Side-chain substitutions in a minibinder against a Pediococcus acetyltransferase

A tryptophan in a loop, accompanied by methionines and smaller aliphatic residues on neighbouring helices, distinguished the binding site on the target, a GNAT family N-acetyltransferase from Pediococcus. Polar and charged residues made up the rest of this surface.

Target sequence: MNKFELYHPILTEHFALDWLTHSKVRDIFELRHDPEIAKASDRDIDATIEDTTTYVNQMMRLVMNNEALIWGITDQNTHEFLGTFCIWDFDQAQKSASVRFEILRNQQHKGIMSEVLRRMSIFSFEELGLEKLFATALKNNTIARTLLEQVGFSAVASQTDNQNITLELNRH

Starting 66-residue binder: SSSDGDGESEEEREEELELMMEEINVLFAARYMAFRLREEIGDGILREIMTAIEALQAAVFEKYRR

The predicted pose of the binder on its target:
Amino acid sequence: MNKFELYHPILTEHFALDWLTHSKVRDIFELRHDPEIAKASDRDIDATIEDTTTYVNQMMRLVMNNEALIWGITDQNTHEFLGTFCIWDFDQAQKSASVRFEILRNQQHKGIMSEVLRRMSIFSFEELGLEKLFATALKNNTIARTLLEQVGFSAVASQTDNQNITLELNRH
Amino acid sequence: SSSDGDGESEEEREEELELMMEEINVLFAARYMAFRLREEIGDGILREIMTAIEALQAAVFEKYRR
């Protein structure tokens, strides 16, 4: 793997993934302060914009240390902020990592994350040299589970617990 | 009414944090460029630049700490 800073921009047909620091703090805050998005992602909200700047700083430190990748997602034409995509929890022995993603509520159900997730799965296998991707979702997050299955992820019974389901995608 | 006497309004603080984000983005881009040019400048100069950029990042966060 190269230095993680070097993996930008990454383009899909309609969207761009770039350093989270290219996005406005207010836009990231609207994503992270939304209680429905936070609940669906099983995380606490950012209560203040300062909490969001702390989050961005932490994530950029992980990128600089090759411990995680995180991008903001924007529309290529309007440059509107749409959400975030993260690859983390790298396992060198298994050649695996986990993905995590969020989309602003007013941008959901528009095929954005399906397009992004397909592109980023190829990136993970071909550029990062991974053999497997994991995604963990709340069992009641039917939207995320359906999206993951449409891209080719399959449930892993041995890693499913009372609240969460883990899905995997293997390199072909 | 965020005239609570913190010395700045909520809008002023938000603008300040956006400036901080821009400054961090510039430092991240400088780190990226130094790494892209690592063969041209050599490992010694690269390490010096990376150390300086990390110090500047810490200074930026301290400058904007509330």

The binder's first helix supplied most of the starting interface. Its Phe28 lay against target residues including Trp19, Met60 and Met64, its Asn25 hydrogen-bonded to target Thr21 and His22, and its Arg13, Glu14 and Arg31 formed salt bridges. Each candidate was made from, and compared with, the best design so far, called the reference. Every structure and every gain or loss in binding described here was estimated by computation, not measured.

1. A29T+F35D was predicted to weaken binding. In the first helix, Ala29 had rested against target Trp19, and Phe35 against target Lys3 and Leu6. The candidate could not be placed reliably, so its contacts were unknown. A branched threonine may have crowded the tryptophan, or aspartate may have been a poor partner for the leucine, but the effects were not separated.

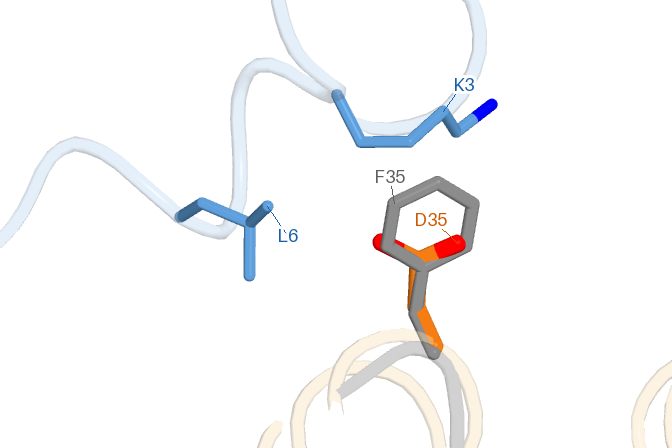
F35D beside target Lys3 and Leu6, overlaid on the reference pose, with the old side chain gray, the new one orange and target residues blue. In every panel, a dashed line is a polar contact in that particular model; only those that persist from model to model count as bonds in the text.

2. With R13Y+A29L, computed binding went down, and no dependable pose emerged. Binder Arg13 had formed a salt bridge with target Glu50, which an uncharged tyrosine could not reproduce. Leucine also required more room than the alanine that had touched target Trp19. Either substitution could have accounted for the loss.

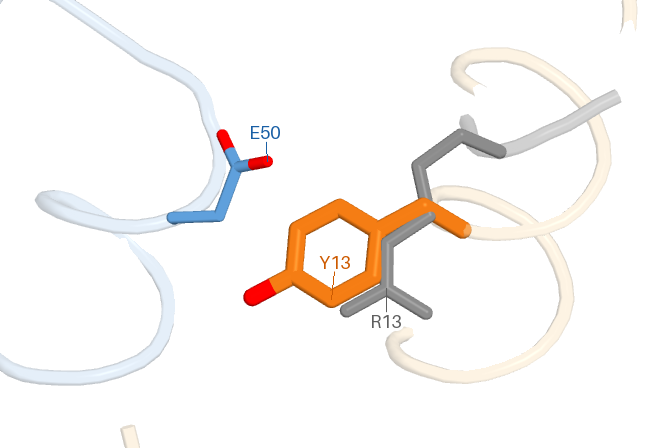
R13Y shown with target Glu50.

3. F35P was predicted to impair binding severely. The binder's position became uncertain, leaving no new contacts to compare with those of Phe35 on target Lys3 and Leu6. Proline lacks the backbone amide hydrogen that a helix uses, so it probably distorted the first helix as well as removing an aromatic surface.

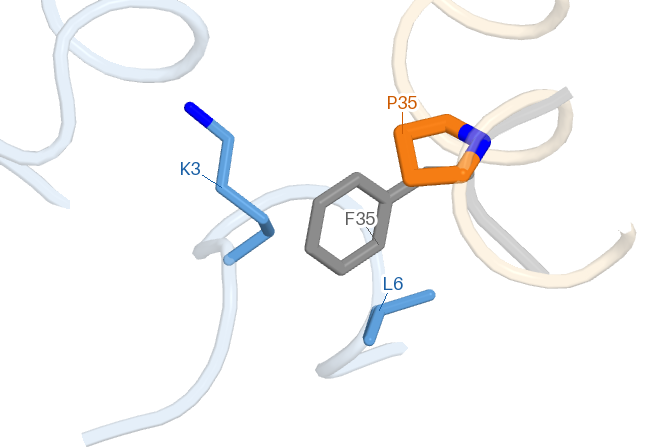
F35P overlaid on the reference pose, near target Lys3 and Leu6.

4. The F28Y+R36Q candidate was predicted to bind more weakly. Binder Phe28 had sat among target Glu5, Trp19, Met60, Val63 and Met64, while binder Arg36 had touched target Leu6. Burying a tyrosine hydroxyl in such largely nonpolar surroundings may have been costly. Without a trustworthy model of the complex or either substitution alone, the replacement of arginine could not be excluded as the cause.

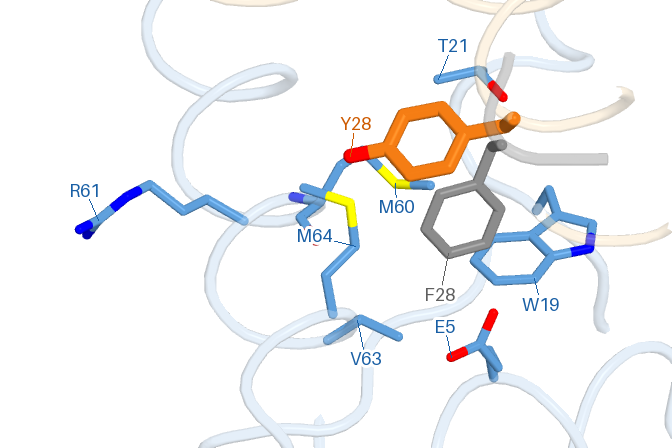
F28Y among target residues including Trp19, Met60, Val63 and Met64.

5. Y32M was predicted to make the design bind worse. The tyrosine, in the first helix, had spanned target Glu5, Leu6, His8 and Trp19, whereas the methionine's contacts could not be assigned because the pose was uncertain. In the starting design, a flexible chain may have covered this patch less effectively than the ring.

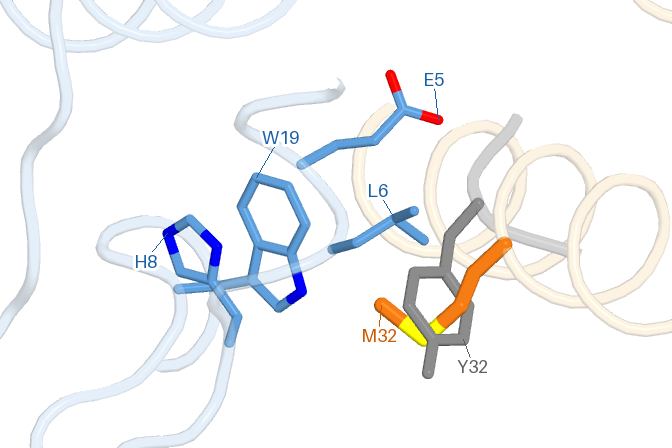
Y32M with target Glu5, Leu6, His8 and Trp19.

6. For F28G, computed binding fell, and the complex had no well-defined arrangement. Glycine removed the entire side chain that had lain against target Trp19, Met60 and Met64, and it also tends to destabilize helices. Both effects plausibly contributed. The starting design remained the reference.

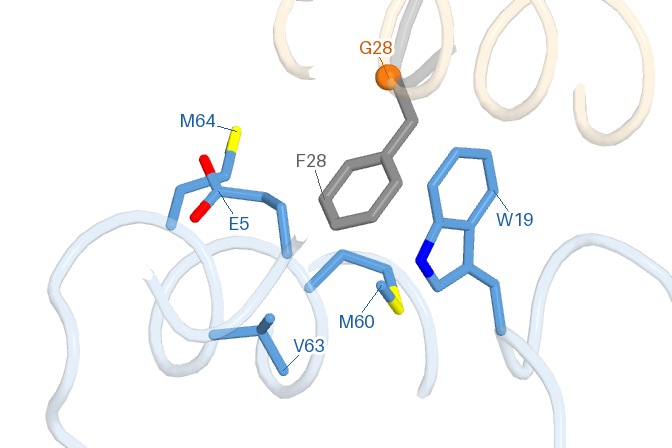
F28G overlaid on the reference pose, with target Glu5, Trp19, Met60, Val63 and Met64.

7. Q57L, in the second helix, was predicted to improve binding, and this candidate became the reference. Glutamine and leucine both touched target Met64, but a hydrocarbon side chain was probably better matched to methionine. Contacts also shifted along the first helix: binder Arg13 reached target Ile49, binder Leu17 exchanged target Glu50 for Val25 and Thr52, and binder Glu18 lost its contact with target Lys24 and its hydrogen bond to the Val25 backbone.

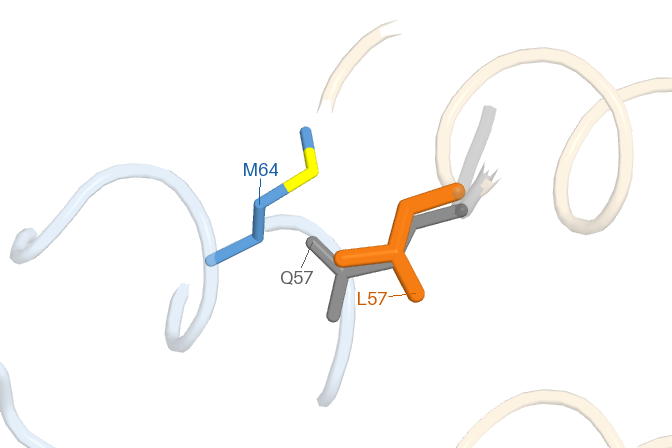
Q57L beside target Met64, with the earlier binder overlaid on the new pose.

8. The Y32M+R65K candidate was predicted to bind more tightly, and both substitutions were carried forward. In the current reference, binder Tyr32 touched only target Leu6, whereas methionine reached both Leu6 and Trp19. Arg65, in the binder's terminal loop, had stood close to the like charge of target Arg61, while lysine made no persistent contact. Since Y32M alone had fared worse in candidate 5, relief of this repulsion was a plausible explanation. However, methionine might also have fitted better after Q57L, and R65K was never tested alone.

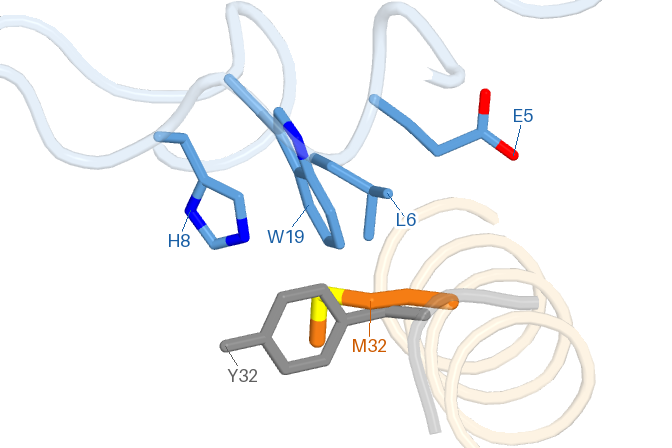
Y32M near target Glu5, Leu6, His8 and Trp19.

9. N25L+F61Y sent computed binding sharply down. In the first helix, Asn25 had hydrogen-bonded to both the backbone and the side chain of target Thr21. Leucine touched target Trp19, Thr21 and His22 but could form neither bond. In the second helix, tyrosine kept the contact of Phe61 with target Asn57 but not that with Arg61. The missing hydrogen bonds were a likely cause, although the pair did not isolate them.

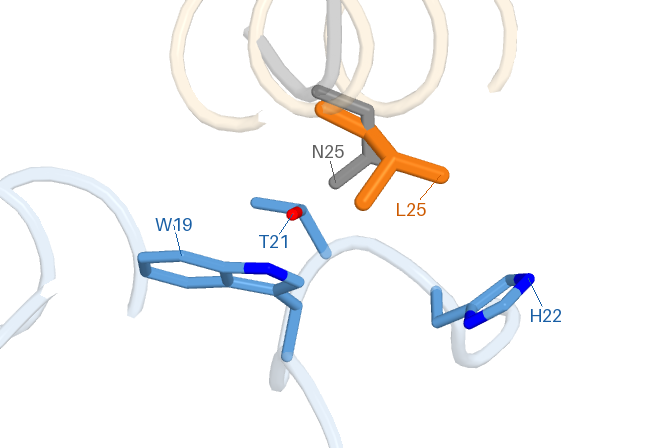
N25L with target Trp19, Thr21 and His22.

10. M33A was predicted to weaken binding. Neither residue at this first-helix position made lasting contact with the target, so direct interactions did not explain the result. Nearby, binder Arg31 lost its packing and backbone hydrogen bond with target Met64, and binder Phe35 lost target Lys3. The methionine may have supported the binder's own fold and thereby positioned these neighbours.

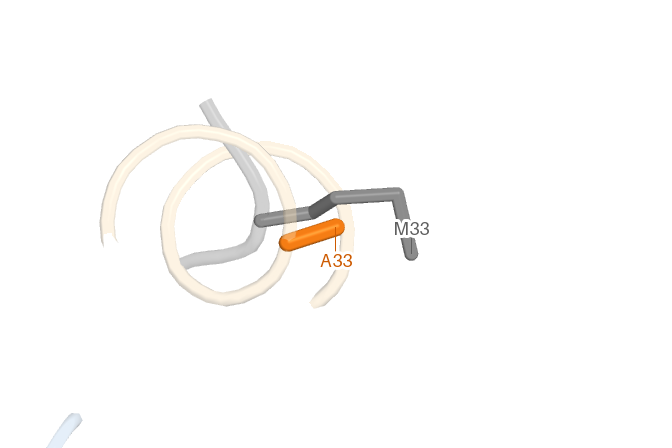
M33A, with no target residue close enough to be drawn.

11. M21I was predicted to impair binding. Methionine had extended from the first helix to target Thr21, Val25 and Val56, whereas isoleucine missed Val25. The hydrogen bonds from binder Asn25 and Arg31 to the target backbone also disappeared. Hydrophobicity alone thus seemed insufficient, and the shorter, branched side chain may have seated the helix less well.

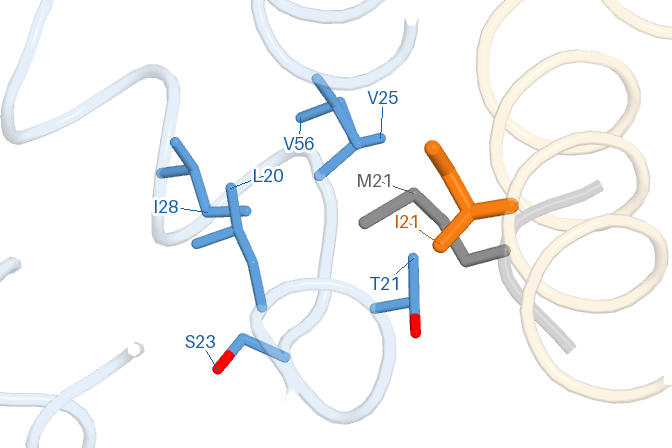
M21I among target residues including Thr21, Val25 and Val56.

12. The N25K+E54V candidate was predicted to bind far more weakly. Lysine lay against target Thr21 and His22 without the asparagine's hydrogen bonds to Thr21. At position 54 of the second helix, valine touched target Met64 as glutamate had. Together with candidate 9, this suggested that a short amide, able to donate and accept hydrogen bonds, mattered at position 25, although each candidate carried a second substitution.

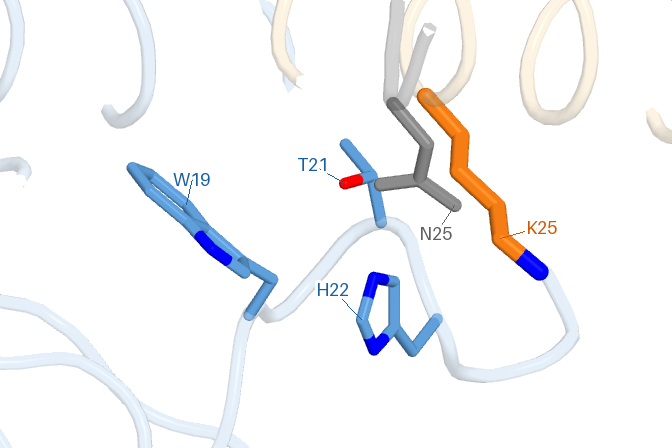
N25K beside target Trp19, Thr21 and His22.

13. With M21Y, computed binding declined. Tyrosine retained the methionine's partners, added target Thr53 and hydrogen-bonded to target Asn57. Around it, however, binder Glu18, Met20 and Ile24 lost their packing against target Val25, Thr53 and Thr21, respectively. The bulky ring appeared to gain its contacts at the expense of its neighbours.

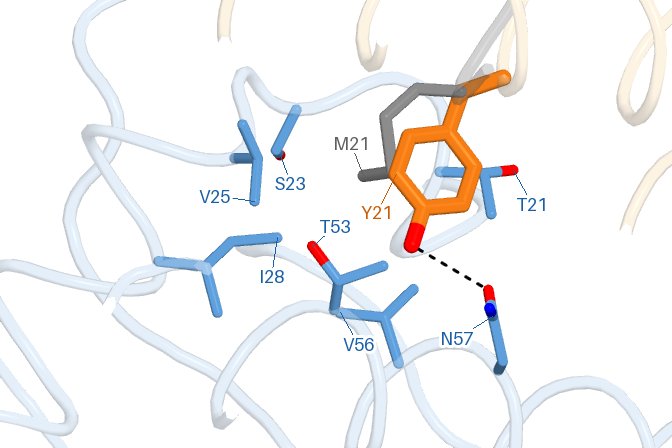
M21Y with target residues including Thr21, Val25, Thr53, Val56 and Asn57.

14. The candidate carrying Y64R, late in the second helix, was predicted to bind worse. Neither tyrosine nor arginine engaged the target consistently. Elsewhere, binder Leu17 and Met32 gained contacts while Phe28, Arg31 and Glu54 lost some, which offered no clear explanation. An effect on packing within the binder was possible.

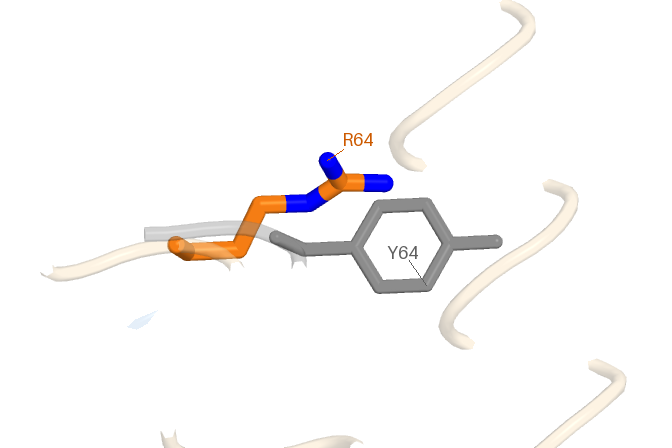
Y64R, with no target residue within drawing distance.

15. E18N was predicted to strengthen binding and was adopted into the reference. Glutamate, in the first helix, had touched target Lys24 and Val25 and hydrogen-bonded to the backbone of Val25 and Arg26. Asparagine kept only the Lys24 contact and the Val25 hydrogen bond, and further contacts were lost elsewhere, so the contacts did not account for the gain. A neutral amide may have been less costly to withdraw from water than a carboxylate.

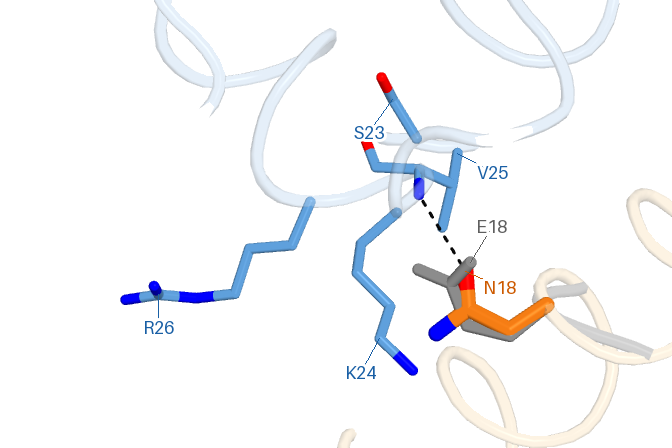
E18N alongside target Ser23, Lys24, Val25 and Arg26.

16. M21Y+E54F lowered computed binding. Tyrosine added packing against target Val25 and hydrogen bonds to target Asn57 and the Thr53 backbone, but binder Leu17, Met20 and Ile24 lost contacts, echoing candidate 13. Phenylalanine at position 54 did not maintain the glutamate's contact with target Met64. Crowding by the tyrosine was again plausible, with an unknown contribution from E54F.

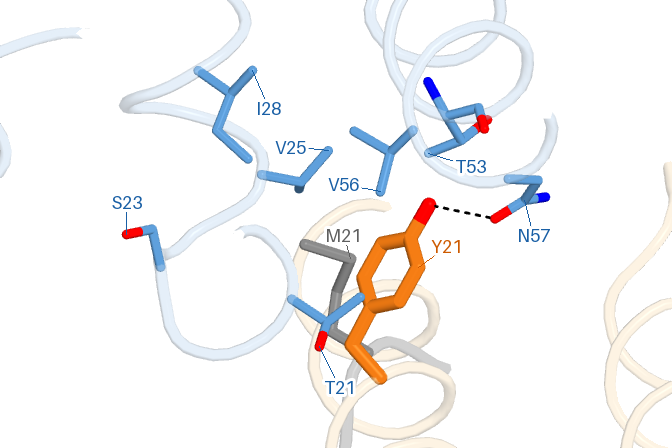
M21Y near target residues including Val25, Thr53, Val56 and Asn57.

17. Y64R, now made in the reference containing Asn18, was predicted to weaken binding. Tyrosine had only grazed target Glu50, and arginine made similarly marginal contact with target Thr54. Target Glu50 gained binder Leu17 as a partner but lost binder Arg66. The repeated outcome suggested an indirect role for the tyrosine, which these contacts did not reveal.

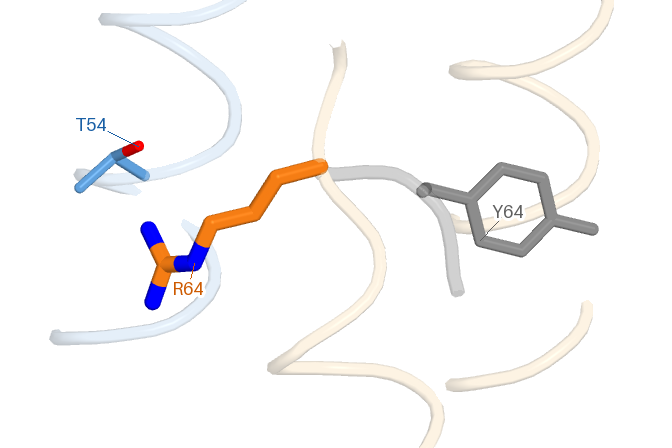
Y64R shown with target Thr54.

The best design overall was candidate 15, which carried E18N+Y32M+Q57L+R65K. It was predicted to bind far better than the starting design, and its interface was modelled with confidence.

Final sequence: SSSDGDGESEEEREEELNLMMEEINVLFAARMMAFRLREEIGDGILREIMTAIEALLAAVFEKYKR

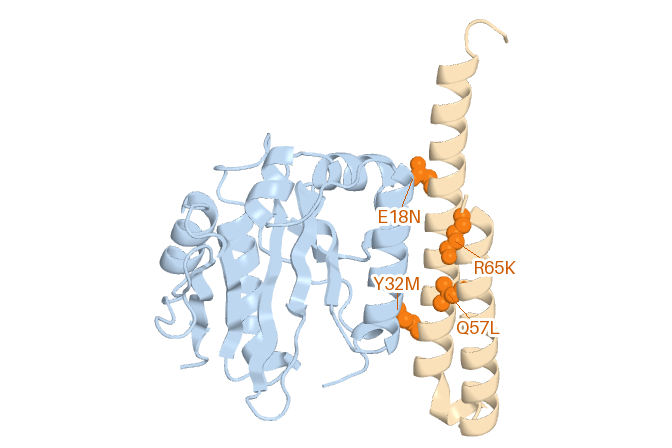
The final complex, with the target pale blue, the binder pale orange and the side chains that differ from the start as orange spheres.

Taken together, the predictions favored an intact first helix presenting phenylalanine at position 28 to target Trp19, Met60 and Met64, asparagine at 25 to hydrogen-bond with target Thr21, and a flexible methionine at 21 against target Thr21 and Val56. Binder Leu17, Met20, Ile24, Phe35 and Phe61 extended the packing, while binder Arg13 and Arg31 paired with target Glu50 and Glu5. Single substitutions favored a neutral amide at 18 and leucine at 57. Methionine at 32 and lysine at 65 were favored only as a pair, and positions 32, 57 and 65 made no steady contact in the final model.

The predictions disfavored glycine at 28, proline at 35, and isoleucine or tyrosine at 21. With less certainty, because the substitutions came in pairs, they also argued against replacing binder Asn25 or enlarging binder Ala29 beside the target's tryptophan. Finally, they favored retaining binder Met33 and Tyr64, whose replacement lowered computed binding even though they made little or no contact with the target.